The target is a cobalt chelatase from Tissierellia, or possibly one domain of it. Enzymes of this family insert cobalt into a tetrapyrrole ring.

Target sequence: MKGITVCFFGTTHMDTYNACIKPIFDYVKNEYGKEYEVEMAFTSRIIKKRLKDRGVMDVKNEKEALDHFKSLGIDEPIVFSTHLLEGLEYEKILSLKEFYPGLRVSKPLFADKDAINEFTKKAIFPEDECTVWMGHGTSHKVDDVYDYCDECFKKNGGENVFVATVEGRRSLETILPELEKFKDKKITLRPMMLVSGDHAKNDMAGDEPDSWKSILTQKGFKVEAVLKGLGEFDFAREMFYDRLKEVL

Its binding site is built from helices and loops, and the binder is a 121-residue nanobody, numbered sequentially rather than by an antibody scheme.

Starting nanobody: QVQLQESGGGLVQAGGSLRLSCAASGTLSKFDEMGWYRQAPGKEREFVAAIRRSGSTIYADSVKGRFTISRDNAKNTVYLQMNSLKPEDTAVYYCAVDYINYWTDTLKEYWGQGTQVTVSS

The predicted pose of the binder on its target:
């Protein structure tokens, strides 16, 4: 018997849950639920505890979901990872293979250059605006993926598309000289994250002086922030589903 | 580093009102959530109310409609207006602020020392 744990970091924002997490889980359950036991898991202990304490949801973490599969006699467990990068959080999921024999784990969305190239071909927006993707960024070496994303956008005709990060090396300041070429166009800020969480709402779209919207507006740009995570785009969902198919 | 100081607790008759204040030593606008928790003797600490950085509010079912959370960023203060108090609201009330690094799944939180609220019947 086979099982799929659909793993998300999680969110306390129920509008985000309904727009991104639930549709992805429902697709997997509807598509594979006849052959596979399909369960949802949140990997964030903090998010999970907060939801339970507030009476909103009681969702399993990844270990609890895999232990439940053991109790059902499932010997071919799969983790469908919804991470973007092969970073520290993904590595923690991979480490579970030591404790769950036969465990297979899907790769993150941007695990290879072919996937990044596909993403940047599909995530093209109108030429009469300039898109700035806000990634989280990290001190982990995989931060280089954001540089490659930006490069691929340009190679694929997205001269009006930029990538920068909140905490990585490719900062908003790094791209400002290039953005000046688009001063006469609307800047559209978008989260390069599965869900549109607190970083998108505060660091990208917030009213405080240090938000990206505020910084760019103060520099004379016309700015709009779009609170739509990657998990809300049909093309991005299809790419995540392809990652699952690789381990079925 | 943030230090939190609650005030406004005390003894009140059932049906009465109290306003709790939580003064922060640092800027409140940098936290993802600011809120109140309470612990009655012999019970686990429970969530009461929170206000997000965006201004949206969250309430436990037991206090919804009776309690109102608010904040004053200029004074770095979070408030809890408690109306229609019941004996079961008797507890030590703690102020807390936090933020989550979603990338590393780490929580940075700061707690006050607590203020006693006693509701007599």
């Amino acid at each position: 018997m086979k099982g799929i744990t659909v793993c998300f970091f999680g969110t306390t924002h129920m509008d985000t849950y309904n727009a991104c997490i639930k549709p992805i889980f429902d697709y997997v359950k509807n598509e594979y639920g006849k052959e596979y036991e399909v369960e949802m898991a949140f990997t964030s202990r903090i998010i999970k505890k907060r939801l339970k304490d507030r009476g909103v949801m009681d969702v399993k973490n990844e270990k609890e979901a895999l232990d439940h599969f053991k109790s059902l006699g499932i010997d071919e467990p799969i983790v469908f990872s919804t991470h973007l990068l092969e970073g520290l959080e993904y590595e923690k999921i991979l480490s579970l293979k030591e404790f769950y024999p036969g465990l297979r784990v899907s790769k993150p969305l941007f695990a290879d250059k072919d996937a990044i190239n596909e993403f940047t071909k599909k995530a093209i927006f109108p030429e009469d605006e300039c898109t700035v993707w806000m990634g989280h960024g990290t001190s982990h070496k995989v931060d280089d993926v954001y540089d490659y994303c930006d490069e691929c956008f340009k190679k694929n005709g997205g001269e009006n598309v930029f990538v920068a990060t909140v905490e990585g090396r490719r900062s908003l300041e790094t791209i400002l000289p290039e953005l000046e070429k688009f001063k006469d166009k609307k800047i559209t800020l978008r989260p390069m994250m599965l869900v549109s969480g607190d970083h998108a709402k505060n660091d990208m779209a917030g009213d405080e002086p240090d938000s990206w919207k505020s910084i760019l507006t103060q520099k004379g740009f016309k700015v709009e922030a779009v609170l739509k995570g990657l998990g809300e785009f049909d093309f991005a969902r299809e790419m995540f589903y392809d990652r699952l198919k690789e381990v079925l | 580093q943030v230090q939190l100081q609650e005030s406004g607790g005390g003894l009140v008759q059932a049906g009465g009102s109290l306003r709790l204040s939580c003064a922060a030593s640092g800027t409140l606008s940098k936290f993802d959530e600011m809120g109140w928790y309470r612990q009655a003797p012999g019970k686990e600490r429970e969530f009461v109310a929170a206000i997000r950085r965006s201004g949206s509010t969250i309430y436990a079912d037991s206090v919804k409609g009776r309690f109102t959370i608010s904040r004053d960023n200029a004074k770095n203060t979070v408030y809890l207006q408690m109306n229609s108090l019941k004996p079961e609201d008797t507890a030590v009330y703690y102020c807390a602020v936090d933020y989550i690094n979603y990338w590393t799944d780490t929580l940075k939180e700061y707690w006050g020392q607590g203020t006693q609220v006693t509701v007599s019947s």

On one side of the site, the target's Ser44 leads into a helix bearing hydrophobic Ile46 and Ile47 and basic Arg45, Lys49, Arg50 and Arg54. Another helical stretch presents Asp198, His199, Asn202 and Asp203, while loops supply Phe9, Thr12, His13 and His136. All structures and binding outcomes here are computational estimates, and none has been measured.

Each step mutates the reference, meaning the best design so far, and is compared with it.

Step 1 combines p.Glu33Lys, p.Ala50Glu and p.Trp103Leu, and the variant underperforms severely in silico. No reliable pose emerges. In the reference, Glu33 of CDR1 forms salt bridges with the target's Arg50 and Arg54, Ala50 of CDR2 grazes Arg54, and Trp103 of CDR3 rests on His136 and Thr138. Charge reversal beside the arginines and loss of the large ring are both plausible causes, but this step cannot separate them.

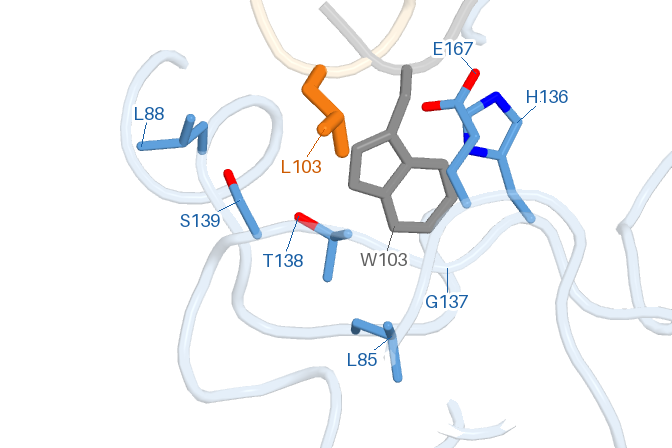
The p.Trp103Leu mutation near the target's His136, Thr138 and Glu167, with the old side chain in gray, the new one in orange and target residues in blue. Dashes in these pictures mark polar contacts in a single prediction; the description keeps to bonds found in a majority of the models.

Step 2, p.Asp105Glu in CDR3, is predicted to be tolerated, with essentially no change in rank. Aspartate hydrogen-bonds to the target's Ser44 and the backbone of Arg45. The longer glutamate keeps contact with Phe9 but turns to His83 and Glu89, and the pose shifts. One set of contacts seems to replace another of similar worth, and Asp105 stays.

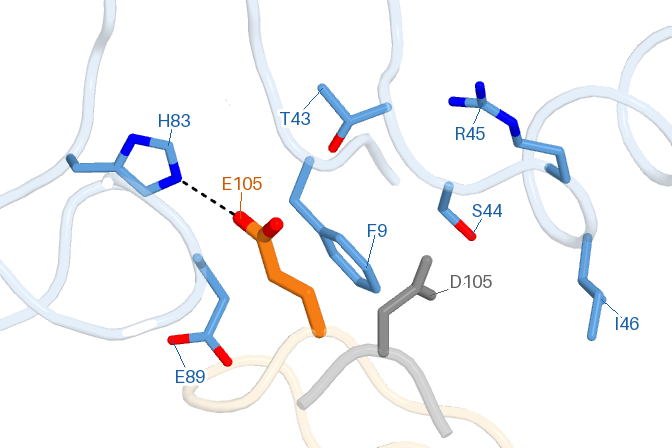
The p.Asp105Glu mutation with the target's Phe9, Ser44, Arg45, His83 and Glu89.

In step 3, p.Glu33Arg alone ranks far lower. The model finds no dependable pose once a positive side chain replaces the acid that paired with the target's Arg50 and Arg54. Attraction presumably becomes repulsion, which could also be enough to explain the result with lysine in step 1.

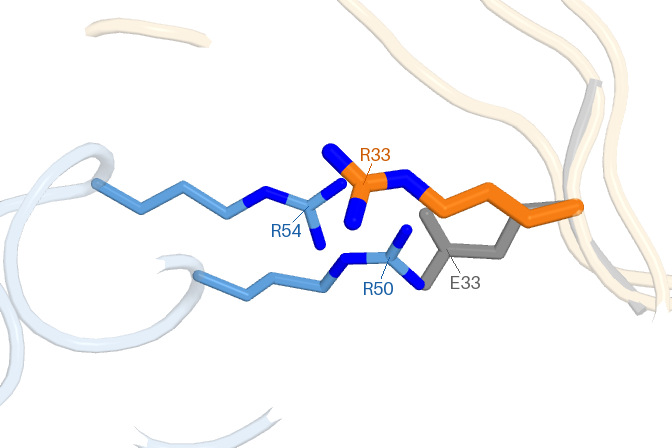
The p.Glu33Arg variant laid onto the earlier pose, beside the target's Arg50 and Arg54.

Step 4 makes p.Arg52Lys in CDR2, and the ranking is about level. Lysine still hydrogen-bonds to the target's Thr12 and lies against His13, but lacks arginine's bonds to His13 and the Thr12 backbone. Either residue puts a positive charge near the target's Arg54. New contacts elsewhere, including a bond from the binder's Arg53 to Asn202, may compensate. The reference keeps Arg52.

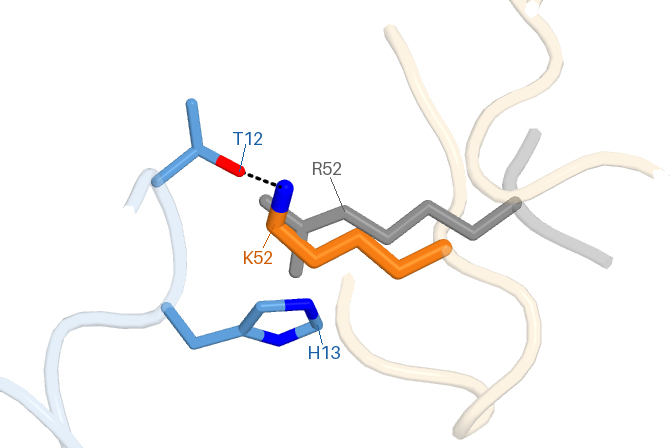
The p.Arg52Lys mutation beside the target's Thr12 and His13.

With p.Tyr102Glu in CDR3, step 5, the modelled interface improves greatly. Tyrosine lay against the target's Phe9, Ile47 and Asp198 and hydrogen-bonded to Asp198. Glutamate touches Phe9 and Gly197, and its charge sits close to that of Asp198, so local contacts do not explain the gain. The pose shifts, however, and new hydrogen bonds join the binder's Lys30 backbone to Asn202, Tyr37 to Arg54 and Tyr99 to His199. Removing the ring may let the whole nanobody settle better. This variant becomes the reference.

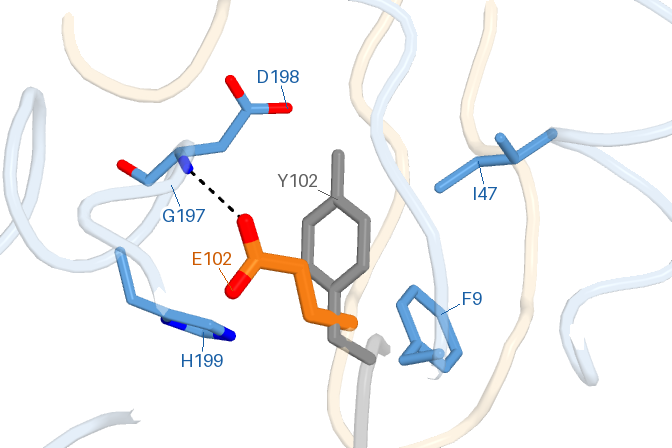
The p.Tyr102Glu mutation among the target's Phe9, Ile47, Gly197 and Asp198.

Step 6, p.Phe31Ser in CDR1, is predicted to be damaging. Phenylalanine only brushes the target's Asn202, and serine makes no consistent contact. So small a loss hardly explains the result; the ring may instead support the shape of its own loop. Phe31 is retained.

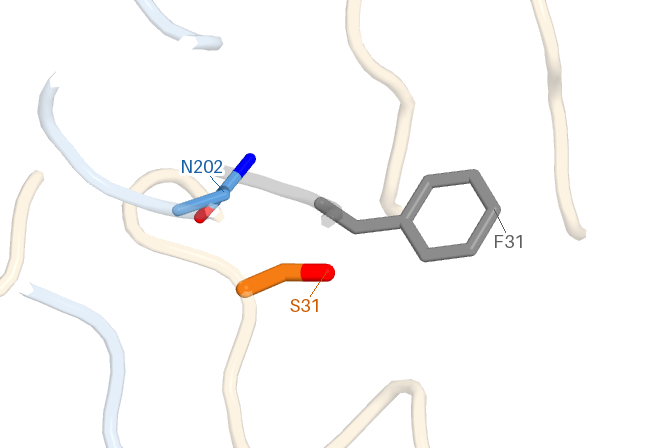
The p.Phe31Ser mutation near the target's Asn202.

Step 7 introduces p.Arg53Asn in CDR2 and performs about as well as the reference in silico. The shorter asparagine gives up arginine's hydrogen bond to the target's Asn202, and the bond from the binder's Asn101 to His199 also disappears. These links appear dispensable in this pose, but with nothing gained, the mutation is not kept.

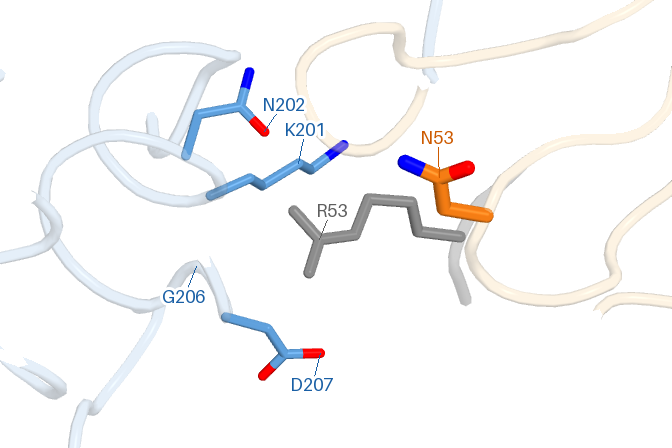
The p.Arg53Asn mutation near the target's Lys201 and Asn202.

In step 8, p.Glu102Phe, the modelled interface deteriorates sharply. Phenylalanine lies against the target's Phe9, Ile47 and Asp198, just as tyrosine did. The bonds from the binder's Lys30 to Asn202 and Tyr99 to His199 vanish, as does Ile100's contact with Ile47. This supports the inference that a ring at 102 packs locally at the expense of the wider fit.

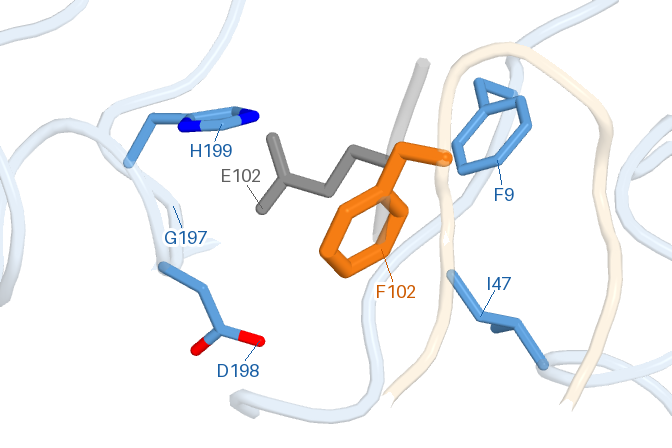
The p.Glu102Phe mutation among the target's Phe9, Ile47, Asp198 and His199.

Step 9 joins p.Asp32Gln, p.Asn101His and p.Asp105His, and it ranks far lower, without a credible pose. In the reference, Asp32 of CDR1 sits near the target's like-charged Asp198, Asn101 of CDR3 bonds to His199, and Asp105 bonds to Ser44 and the Arg45 backbone. Bulkier histidines might disrupt these short polar links, but no single mutation can be blamed.

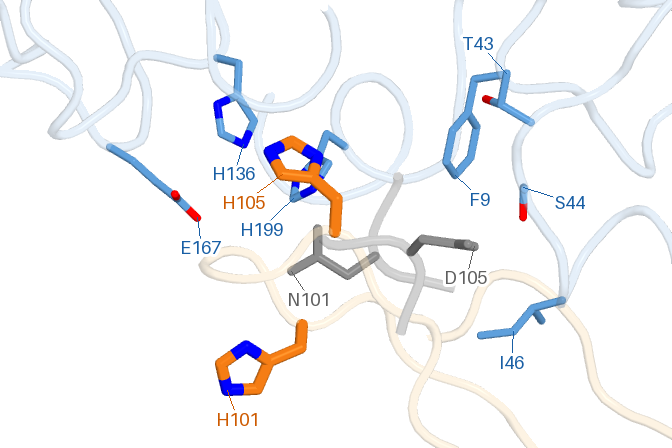
The p.Asp105His and p.Asn101His mutations laid onto the earlier pose, with the target's Phe9, Ser44, His136 and His199.

Step 10, comprising p.Lys30Val, p.Arg53Gln and p.Asp98Thr, underperforms in silico. Valine in CDR1 touches the target's Asn202 but lacks lysine's backbone bond to it and salt bridge to Asp203. Gln53 leaves Asn202 for Asp198, and in CDR3, Thr98 makes a neutral hydrogen bond to Arg50 where aspartate made a salt bridge. The pose shifts, and the binder's Ile100 leaves Ile46 and Ile47. Lost charge pairing and lost packing may both contribute, and the reference stands.

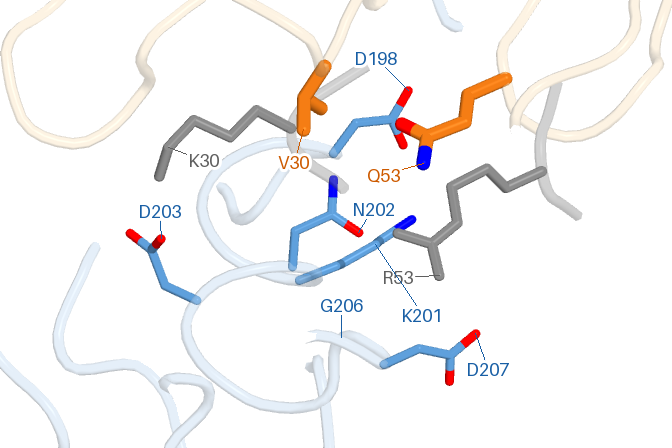
The p.Lys30Val and p.Arg53Gln mutations near the target's Asp198, Asn202 and Asp203.

Step 11 brings together p.Asp98Val, p.Glu102Tyr and p.Trp103Tyr, a combination predicted to be severely damaging. No trustworthy pose is found. Valine cannot pair with the target's Arg50, position 102 regains its less favorable ring, and Tyr103 is smaller than the tryptophan that lay against His136, Val166, Met193 and His199. Only the tyrosine at 102 has been assessed on its own.

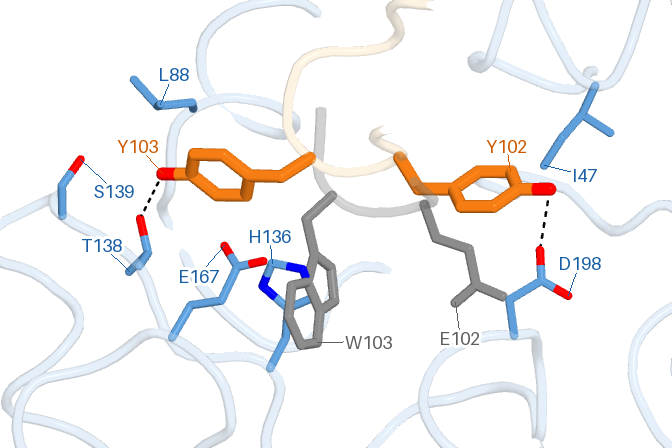
The p.Trp103Tyr and p.Glu102Tyr mutations with the target's Ile47, His136, Glu167 and Asp198.

Step 12 makes p.Lys30Thr, p.Asp32Gln and p.Leu107Glu, and it outperforms the reference in silico. Thr30 loses lysine's links to the target's Asn202 and Asp203, while Gln32 rests against Asp198 without the former like-charge pairing. In CDR3, Leu107 simply touched Ile46; glutamate keeps that contact and adds hydrogen bonds to Ser44 and the backbones of Arg45 and Ile46. An acid suits the start of a helix, where backbone NH groups are exposed. The pose also shifts, and the binder's Arg53 pairs with Glu208. Credit cannot be divided, and all three mutations enter the new reference.

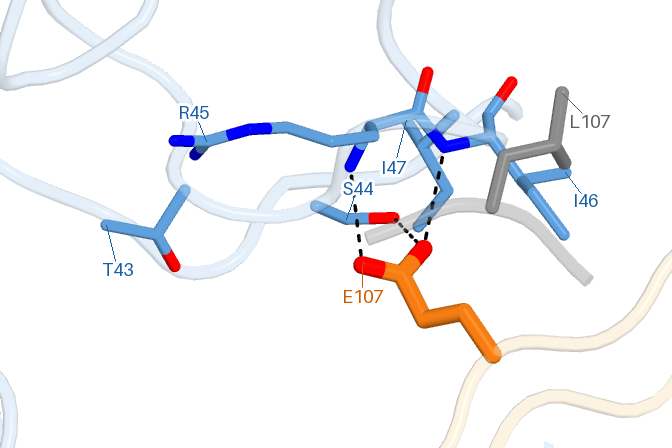
The p.Leu107Glu mutation beside the target's Ser44, Arg45 and Ile46, with the old binder laid onto the new pose.

Step 13, p.Glu102Asp, ranks lower. Both acids touch the target's Phe9, and the variant even gains contacts elsewhere, so the contacts leave the decline unexplained. Negative charge alone appears insufficient at 102, where glutamate's extra length may matter. Glu102 stays.

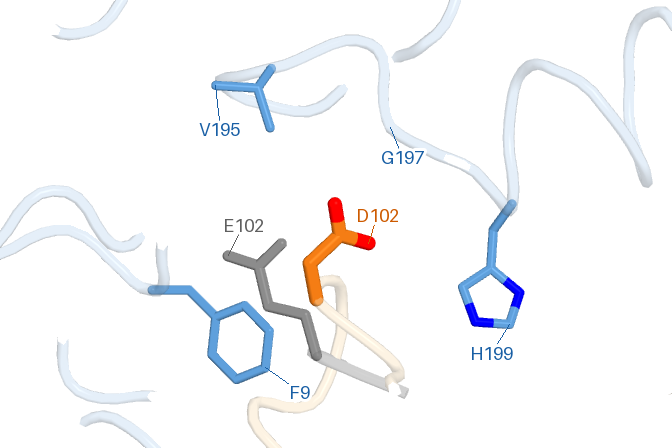
The p.Glu102Asp mutation near the target's Phe9, Gly197 and His199, with the old binder laid onto the new pose.

With p.Ala50Tyr, p.Glu102Gly and p.Glu109Trp in step 14, the modelled interface deteriorates greatly. Tyr50 makes fuller contact with the target's Arg54, but Gly102 only skims Phe9 and Glu89. In CDR3, Trp109 lies on Ile46 and Lys49 in place of glutamate's salt bridges to Lys49 and Arg50. Added bulk may be a poor substitute for charge pairing here, although the glycine could also be responsible.

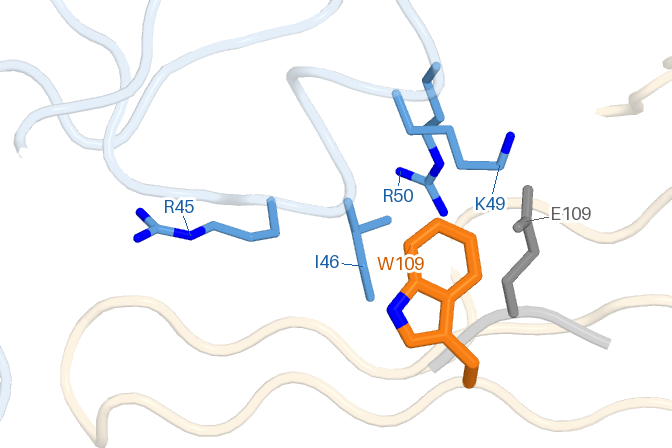
The p.Glu109Trp mutation beside the target's Ile46, Lys49 and Arg50.

Step 15 combines p.Ser29Pro, p.Ile100Thr and p.Glu102Asp, and it is predicted to be damaging. Proline in CDR1 loses serine's faint contact with the target's Glu208. Thr100 in CDR3 still meets Phe9 and Ile46, though with a smaller, more polar side chain, and Asp102 remains on Phe9. The salt bridge from the binder's Glu33 to Arg50 is lost. Since Asp102 ranks lower by itself, the other mutations cannot be judged.

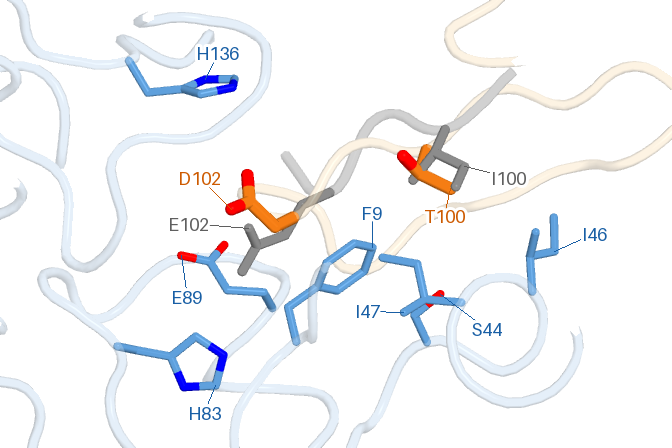
The p.Ile100Thr and p.Glu102Asp mutations with the target's Phe9, Ile46 and Ile47.

Step 16, p.Trp103Asp, underperforms in silico. Tryptophan rests on the target's His136 and His199. Aspartate keeps contact with His136 and hydrogen-bonds to Tyr146 and the backbones of His136 and Gly137. These bonds apparently do not repay the loss of a broad ring and the cost of drawing a charge out of water, so Trp103 is retained.

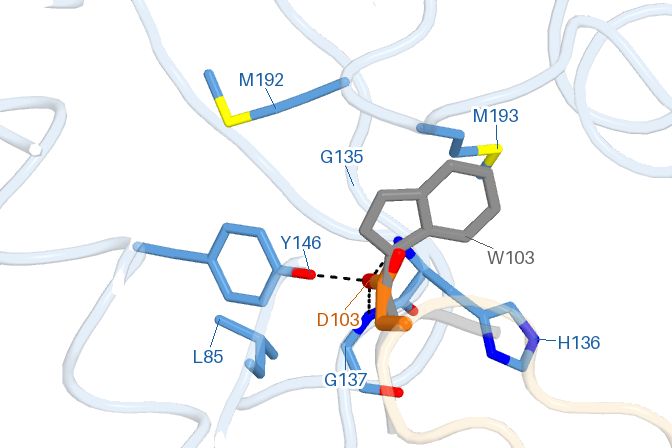
The p.Trp103Asp mutation near the target's His136, Gly137 and Tyr146, with the old binder laid onto the new pose.

In step 17, p.Ile100Trp ranks far higher. Isoleucine touched the target's Phe9 and Ile46. Tryptophan keeps both, extends to Thr12 and Ile47, and hydrogen-bonds to Asp198. Its indole seems well matched to a hydrophobic patch with an acid at the edge, offering a broad face and an NH donor. The binder's Trp103 also gains contact with Leu84. The improvement comes despite lost salt bridges from the binder's Glu33 to Arg50 and Arg53 to Glu208, and this variant becomes the reference.

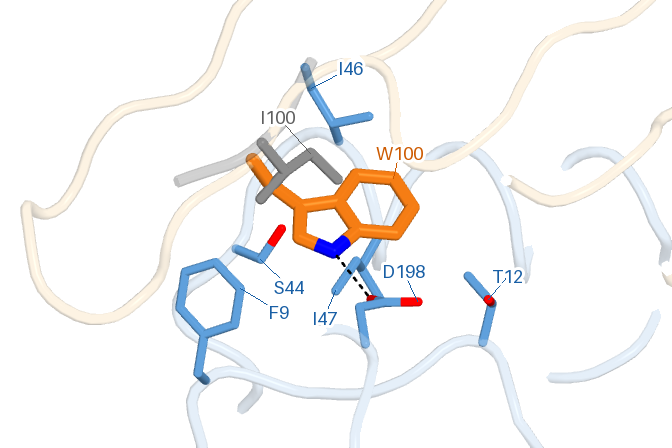
The p.Ile100Trp mutation among the target's Phe9, Thr12, Ile46, Ile47 and Asp198.

That variant is the best design overall. It carries p.Lys30Thr, p.Asp32Gln, p.Ile100Trp, p.Tyr102Glu and p.Leu107Glu, ranks far above the starting nanobody, and has a confidently predicted interface.

Final nanobody: QVQLQESGGGLVQAGGSLRLSCAASGTLSTFQEMGWYRQAPGKEREFVAAIRRSGSTIYADSVKGRFTISRDNAKNTVYLQMNSLKPEDTAVYYCAVDYWNEWTDTEKEYWGQGTQVTVSS

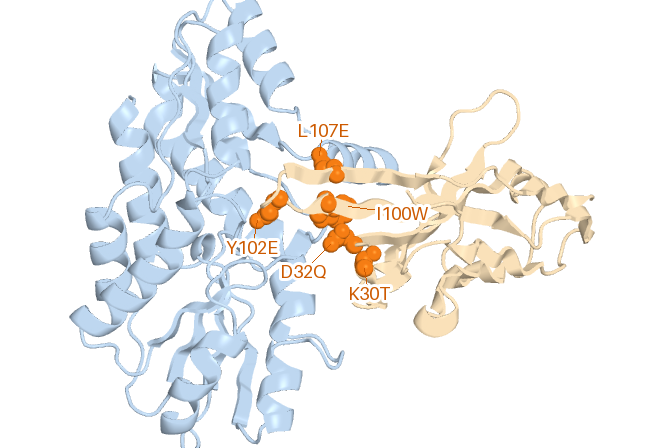
The whole final complex, with the target in pale blue, the binder in pale orange and side chains that differ from the start as orange spheres.

Against this target, the predictions favor a CDR3 with large rings in particular places. Tryptophan at binder position 100 covers the target's Phe9, Ile46 and Ile47 while bonding to Asp198, and tryptophan at 103 lies against Leu84, His136 and Met193. At 102, glutamate is preferred to tyrosine, phenylalanine and aspartate.

They also favor acids facing the target's basic helix: the binder's Glu33 pairs with Arg54, Asp98 with Arg50, and Glu109 with Lys49 and Arg50, while Glu107 caps the helix start and neutral Gln32 meets Asp198. Among these, only position 33 is tested alone, so the others are less certain. Positions 52, 53 and 105 accept the single substitutions tried. The changes to avoid, on these predictions, are a positive charge at 33, an aromatic ring or a shorter acid at 102, and replacing the rings of Phe31 or Trp103 with small polar side chains.